# Designing a minibinder along the strand edge of a 2OG-Fe(II) oxygenase

The surface this binder covered was a stretch of exposed β-strands, with a helix to one side and loops around the rim. It belonged to a 2OG-Fe(II) oxygenase from Sphingomonas aerolata, possibly a single domain of a larger protein.

The target sequence: MCATLIALIDADRVPSPVVADDPRPAYRTSETCYLYAGPDAVTAVETRLDALTGLEPRYGEALQGQRYAVGQEFKPHHDFFDTGQLYWQDQVAVGGQRTWSAMTFLNEPEAGGRTNFPTADVIIAPKAGNLVIWNNMDDYGAPNPGSVHQGMPVEQGVKYVLTKWYRERPWGQ

The 77-residue starting binder: VLDVDSDSRVTIIAQKEIDPDTGRIRYRPSIVVFKDFDDEDFDPDGISLDLSENFVSVSGAVDLDDADEDRVIIEIN

Every structure and effect here came from comparing computed models of the complex, and nothing was measured. Each variant was built on the working design, the best binder up to that point, and judged against it. All mutations were in the binder.

## The central strand and its flanking loops

The first variant combined K35A and G60D. Lys35 had only grazed the target's Asn130, and Gly60 had no lasting contact. Predicted affinity was maintained. Ala35 brushed the target's Gly129 and Asn130 while Asp60 found no partner, suggesting that both positions were peripheral.

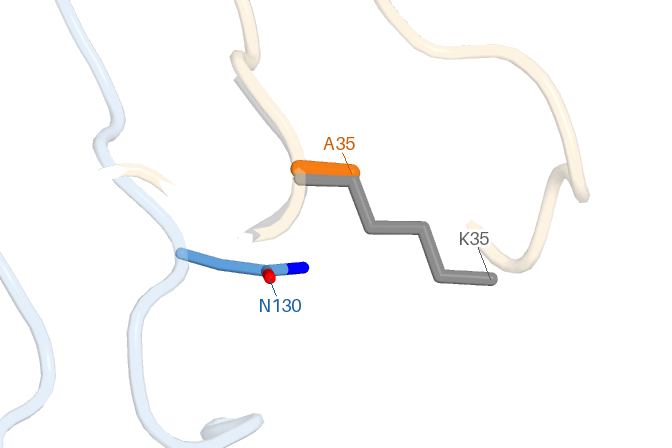
K35A beside the target's Asn130, with the old side chain in gray, the new one in orange and target residues in blue. Each close-up shows one of several predicted models, with close polar atoms joined by dashes; the description keeps to bonds found in a majority of the models.

Next came I31M and L49Q. Ile31, on the binder's central strand, had rested on the target's Phe117 and Val122, while the binder's Leu49 skimmed target residues 52 to 54. The pair was likely a wash. Met31 kept Phe117 and traded Val122 for Val132 and Trp134, and Gln49 made no stable contact. This greasy patch seemed able to accommodate either hydrophobic shape.

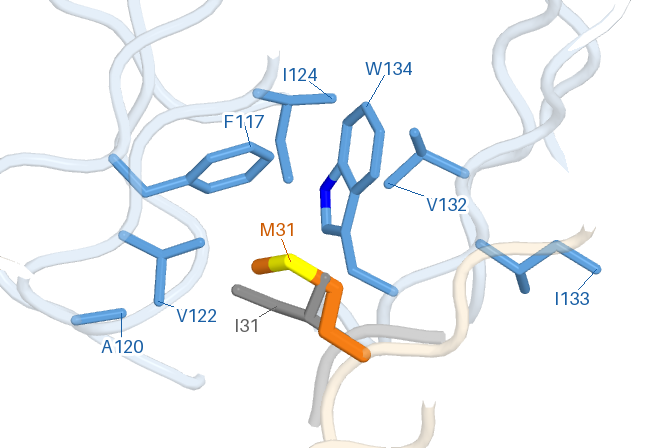
I31M among the target's Phe117, Val122, Val132 and Trp134.

D38L, F42L and L51F changed three loop residues. Asp38 had lain against the target's Cys2 and Gly129, Phe42 against its Leu52, and Leu51 against its Thr53, Leu55 and Trp100. Predicted affinity was essentially unchanged. Leu38 reached the target's Thr104, Leu42 exchanged its packing for a backbone hydrogen bond to Arg48, and Phe51 added Ile133. Gains and losses may have cancelled.

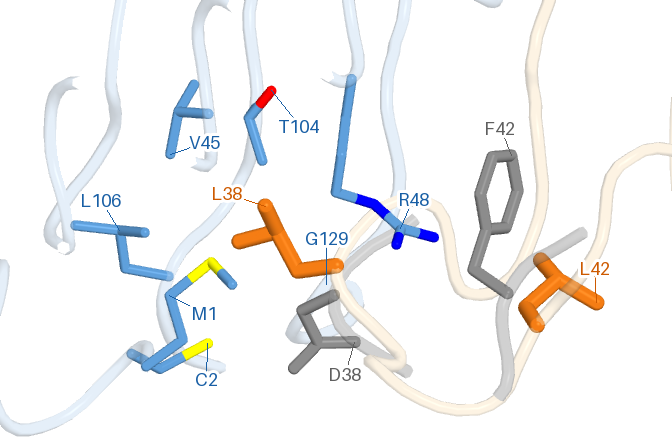
D38L and F42L near the target's Cys2, Arg48, Thr104 and Gly129.

D5E and L51K followed. Asp5 had formed a salt bridge with the target's Lys127, and Leu51 had occupied the patch beside Trp100. The modelled affinity stayed in the same class. Glu5 paired with the target's Arg114 instead, and Lys51 moved onto its Tyr59 and Thr99. Both long side chains found new partners, which may have compensated for those they left.

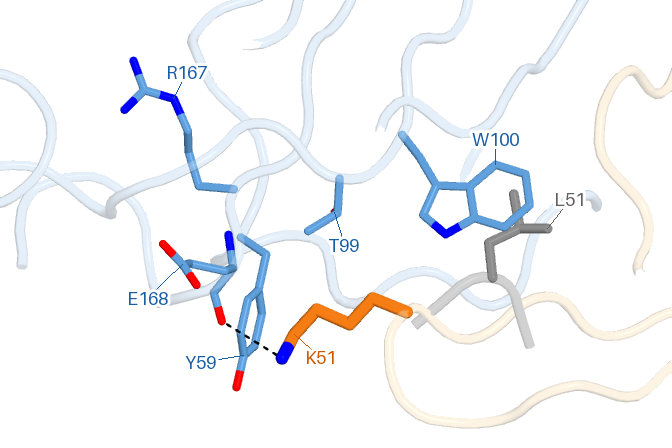
L51K near the target's Tyr59, Thr99 and Trp100, with the old binder laid onto the new pose.

V1I and F42Y were conservative mutations. Val1 had covered target residues Asp121 to Ile123, and Phe42 had leaned on the target's Leu52. On this prediction, binding would be no different. Both replacements kept those contacts, so the extra methyl and hydroxyl apparently had little to offer.

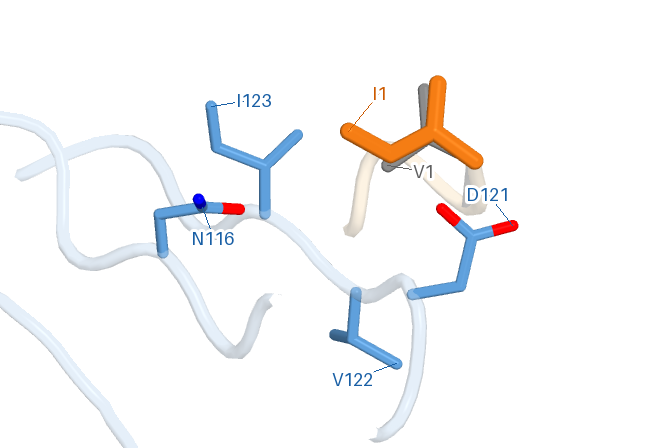
V1I beside the target's Asp121, Val122 and Ile123.

V32S and V33S put two serines in the central strand. Val32 had paired backbones with the target's Ile133, and Val33 had sat against its Val132. Predicted affinity fell steeply, and the model could no longer place the binder with confidence. Valine favors strands and offers more nonpolar surface than serine, so the mutations may have undermined both the strand and its packing.

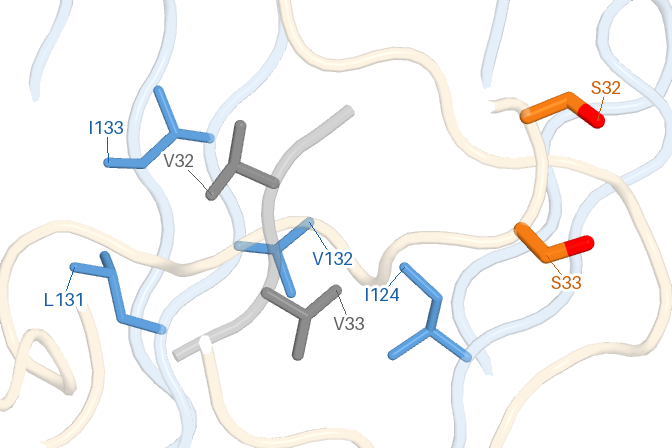
V32S and V33S near the target's Leu131, Val132 and Ile133, with the variant laid onto the earlier design's pose.

## The face of the helix

E40W and D50S altered two marginal loop residues. Glu40 had just reached the target's Arg48, and Asp50 its Thr53 and Gly54. The variant was likely a setback. Trp40 spread over the target's Arg48, Leu49, Leu52 and Leu131, while Ser50 held no contact. The binder's Phe37 had already covered those four residues in the working design, so tryptophan may have been competing for an occupied site.

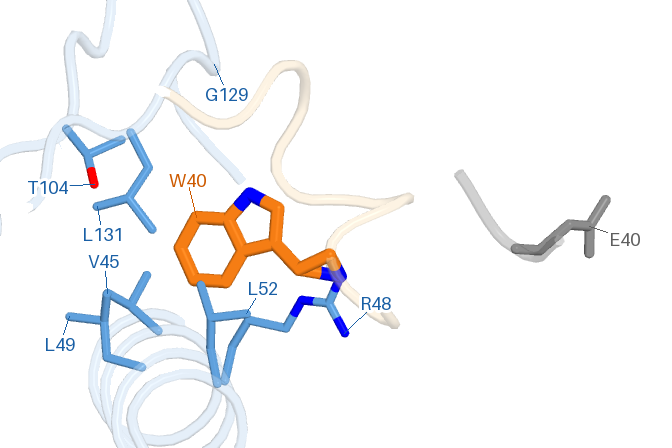
E40W near the target's Arg48, Leu49, Leu52 and Leu131, with the old binder laid onto the new pose.

F34Y came with L49E. Phe34 had nestled against the target's Leu52, Leu131 and Ile133, where helix met strand, and the binder's Leu49 had made only glancing contacts. Predicted affinity improved, and this variant became the working design. Tyr34 kept the same partners and its backbone bond to Leu131, while Glu49 had no consistent contact. Replacing a poorly buried leucine with a charge might have helped, but glutamine there had brought no gain earlier, and the contacts did not explain the result.

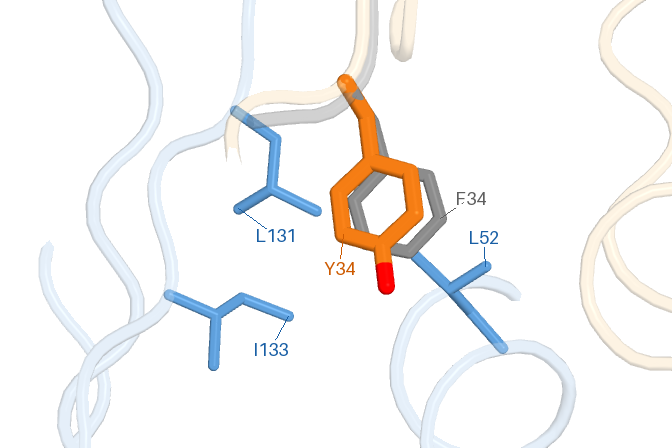
F34Y against the target's Leu52, Leu131 and Ile133.

The next variant carried D3Y, D19W and F37V. Asp3 had formed a salt bridge with the target's Arg114, Asp19 had touched its Tyr140, and Phe37 had lain across its Arg48, Leu49, Leu52 and Leu131. The predicted affinity dropped to a much lower class. Tyr3 lost the salt bridge, Trp19 stayed on Tyr140, and Val37 no longer packed against Arg48 or Leu49. Both the missing charge pair and the underfilled hydrophobic site were plausible causes.

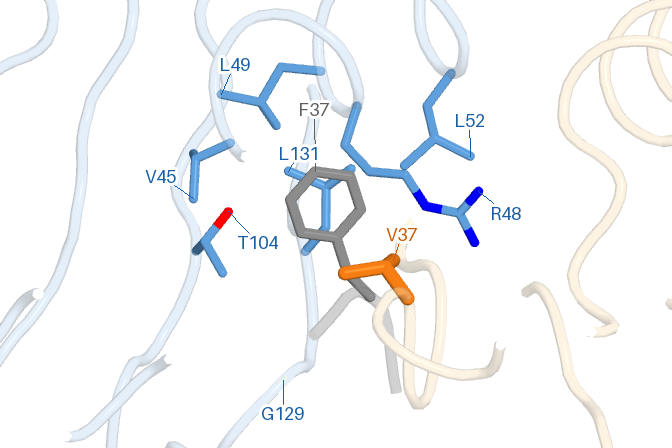
F37V among the target's Arg48, Leu49, Leu52 and Leu131.

## The acidic loop and the strand beside it

E17R, S30D and A67L arrived together. Glu17 had touched the target's Asp138 and hydrogen-bonded to the backbone of Asp139, close to that residue's negative charge. Ser30 had bonded to the target's Asn135 and Asn144, and Ala67 had no regular partner. On this prediction, binding would be stronger, and all three mutations were carried into the working design.

Arg17 formed a salt bridge with Asp139. Asp30 kept the backbone pairing with Asn135 and the bond to Asn144, while Leu67 stayed off the interface. Turning repulsion into attraction was the most natural explanation, although E17R was never tested alone.

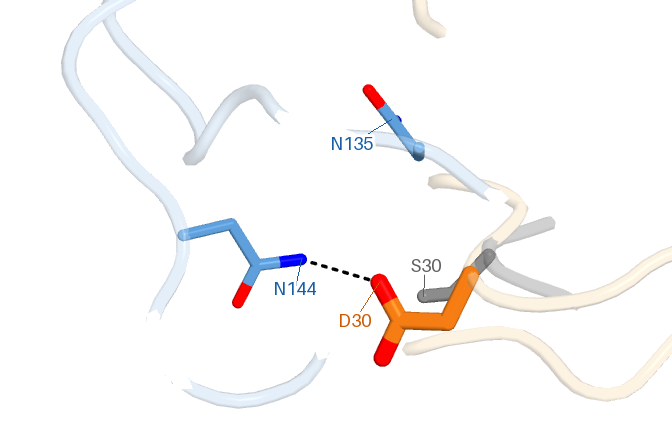
S30D beside the target's Asn135 and Asn144.

D30T, V33L and S48N came next. Asp30 had bonded to the target's Asn135 and Asn144, Val33 had met its Val132, and Ser48 its Leu52. Predicted affinity decreased sharply. Thr30 lost Asn144, Leu33 made only loose contacts, and Asn48 bonded to the backbone of the target's Ala51 and Leu52. The binder's Arg17 also switched from Asp139 to Asp138. Leucine's poor seating hinted that shape mattered at position 33, though any of the mutations could have contributed.

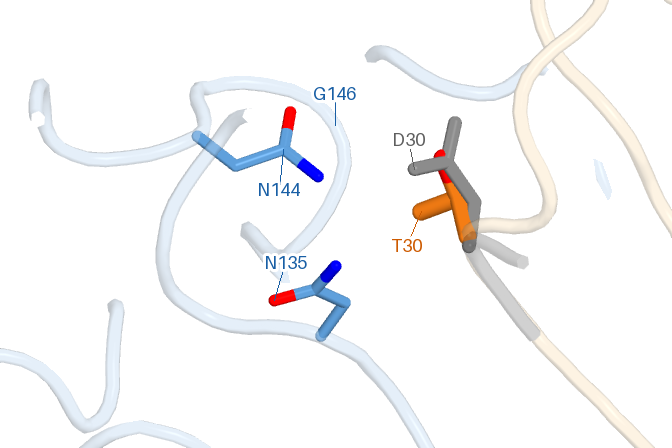
D30T near the target's Asn135, Asn144 and Gly146.

Another variant joined D5E, R28K and E49D, each preserving charge. Asp5 had by now only brushed the target's Lys127, Arg28 had formed a salt bridge with its Asp139, and Glu49 had made a backbone bond to its Leu52 in this design. The set was likely a step back. Glu5 had no partner, Asp49 shifted its bond to the target's Gly54, and Lys28 touched Asp138 and Asp139 without a salt bridge. D5E had been tolerated before, which cast more suspicion on the other two. Lysine may have lacked the reach and geometry of arginine's guanidinium group.

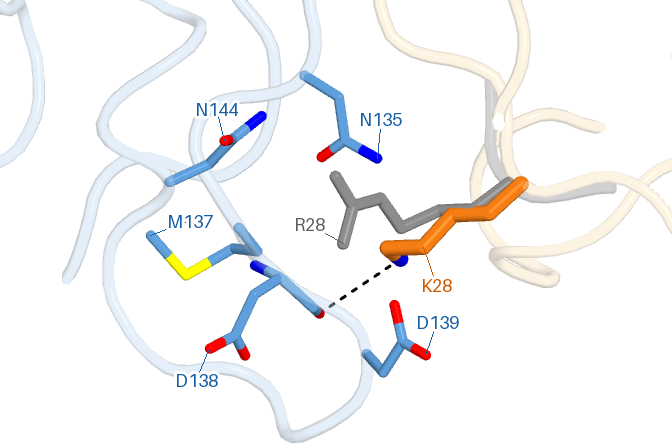
R28K beside the target's Asp138 and Asp139.

V33T and P44L followed. Val33 had rested on the target's Val132, and Pro44 on its Ala51. Predicted affinity was greatly reduced. Thr33 still touched Val132, whereas Leu44 hardly reached Ala51, and the binder's Phe37 lost the target's Leu49. Threonine may have put a hydroxyl in a nonpolar spot, or removing proline may have loosened the loop along the helix.

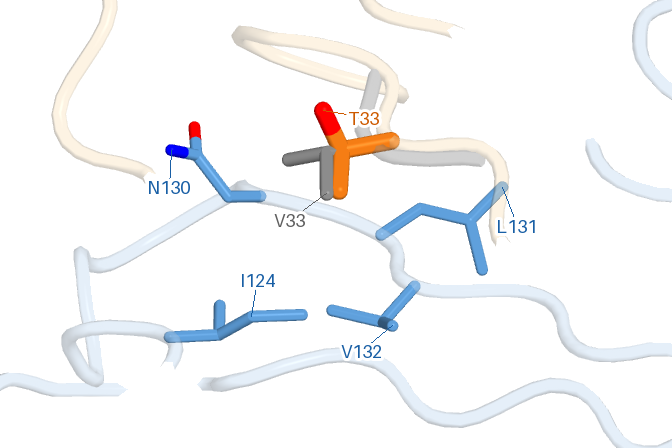
V33T near the target's Ile124, Leu131 and Val132.

R28Y was paired with L51Q. Arg28 had engaged the target's Asp138 and Asp139, while Leu51 now covered its Thr53, Leu55, Trp100 and Ile133. The modelled affinity class was severely compromised. Tyr28 touched Asp139 but could not form a salt bridge, the bridge from the binder's Arg17 vanished too, and Gln51 made no lasting contact. Unlike the earlier lysine at 51, glutamine found no substitute site, so both mutations probably had a cost.

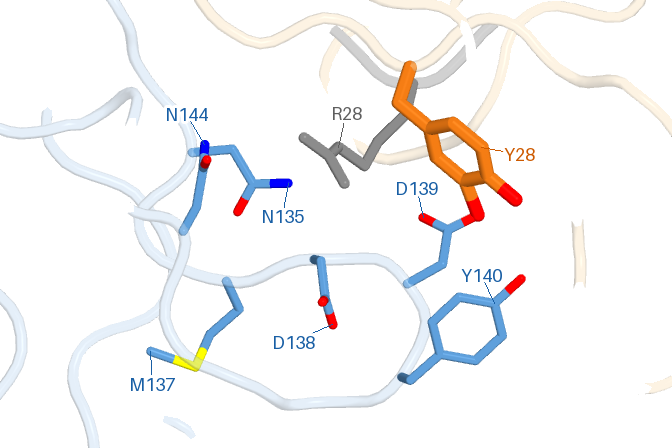
R28Y near the target's Asp138, Asp139 and Tyr140.

## The outer strand and the core patches

L2Y was combined with R17Y. Leu2 had paired its backbone with the target's Asp121 and Ile123, and Arg17 had held its Asp139. On this prediction, binding would be far weaker. Tyr2 preserved the backbone bonds, but Tyr17 only skimmed the target's Asp139 and Tyr140. The lost salt bridge was the most visible candidate, without clearing L2Y.

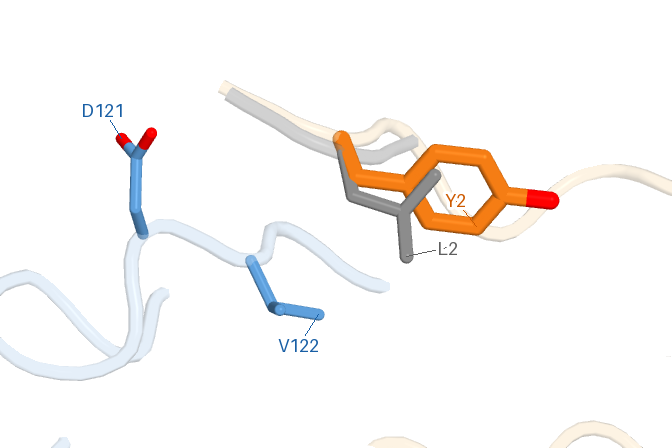
L2Y beside the target's Asp121 and Val122.

L2K then appeared with I47V. Leu2 had contributed the same backbone pairing, and Ile47 had packed against the target's Leu52. Predicted affinity decreased. Lys2 kept its bonds, but the shorter Val47 lost contact, and the binder's Phe37 slipped from the target's Val45 and Thr104. Looser packing on the helix may have been responsible, though an effect of Lys2 could not be excluded.

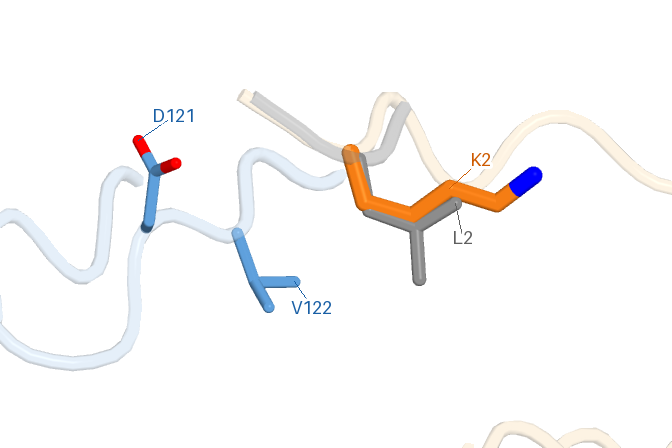
L2K beside the target's Asp121 and Val122.

R17H, Y34M and L51S changed three separate sites. Arg17 had paired with the target's Asp139, Tyr34 had covered its Leu52, Leu131 and Ile133, and Leu51 had lain beside its Trp100. The combination was likely a major setback. His17 offered Asp139 only a hydrogen bond, Met34 lost Ile133, and Ser51 lost its hold on the target. The decline probably reflected a missing charge pair together with thinner hydrophobic cover.

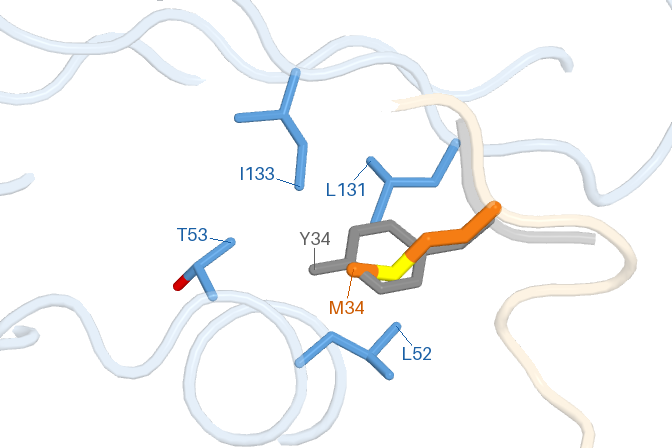
Y34M among the target's Leu52, Thr53, Leu131 and Ile133.

## What this surface asked of a binder

The best design carried E17R, S30D, F34Y, L49E and A67L. It was predicted to bind far better than the starting binder, with a confidently modelled interface.

Its sequence: VLDVDSDSRVTIIAQKRIDPDTGRIRYRPDIVVYKDFDDEDFDPDGISEDLSENFVSVSGAVDLDDLDEDRVIIEIN

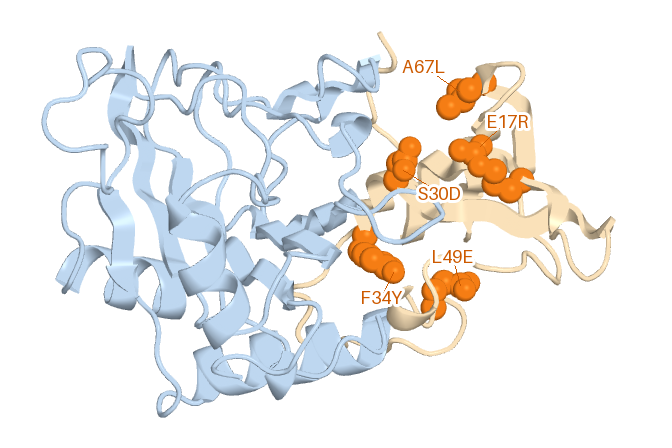
The whole final complex, with the target in pale blue, the binder in pale orange and side chains that differ from the start as orange spheres.

The predictions favored two stretches of backbone pairing: binder residues 2 and 4 along the target's Asp121 and Ile123, and residues 30 to 34 along its Asn135, Ile133 and Leu131. On the binder's central strand, they favored a hydrophobic residue at 31, valines at 32 and 33, and an aromatic ring at 34. Every variant that replaced Val33 fared much worse, though each carried other mutations.

Toward the helix, the models favored the binder's Phe37 as a large hydrophobic anchor, with Pro44 and Ile47 alongside. Position 51 suited leucine or phenylalanine near the target's Trp100, and tolerated lysine in a shifted position. At the rim, the favored pattern was charge complementarity, with the binder's Arg17 and Arg28 facing the target's Asp139, and its Asp3 facing Arg114.

The changes to avoid, on these predictions, were polar residues at 32 and 33, a shrunken anchor at 37, extra bulk at 40 that competed for its site, and the loss of either arginine. Because the mutations came in groups, these preferences remained inferences about individual positions.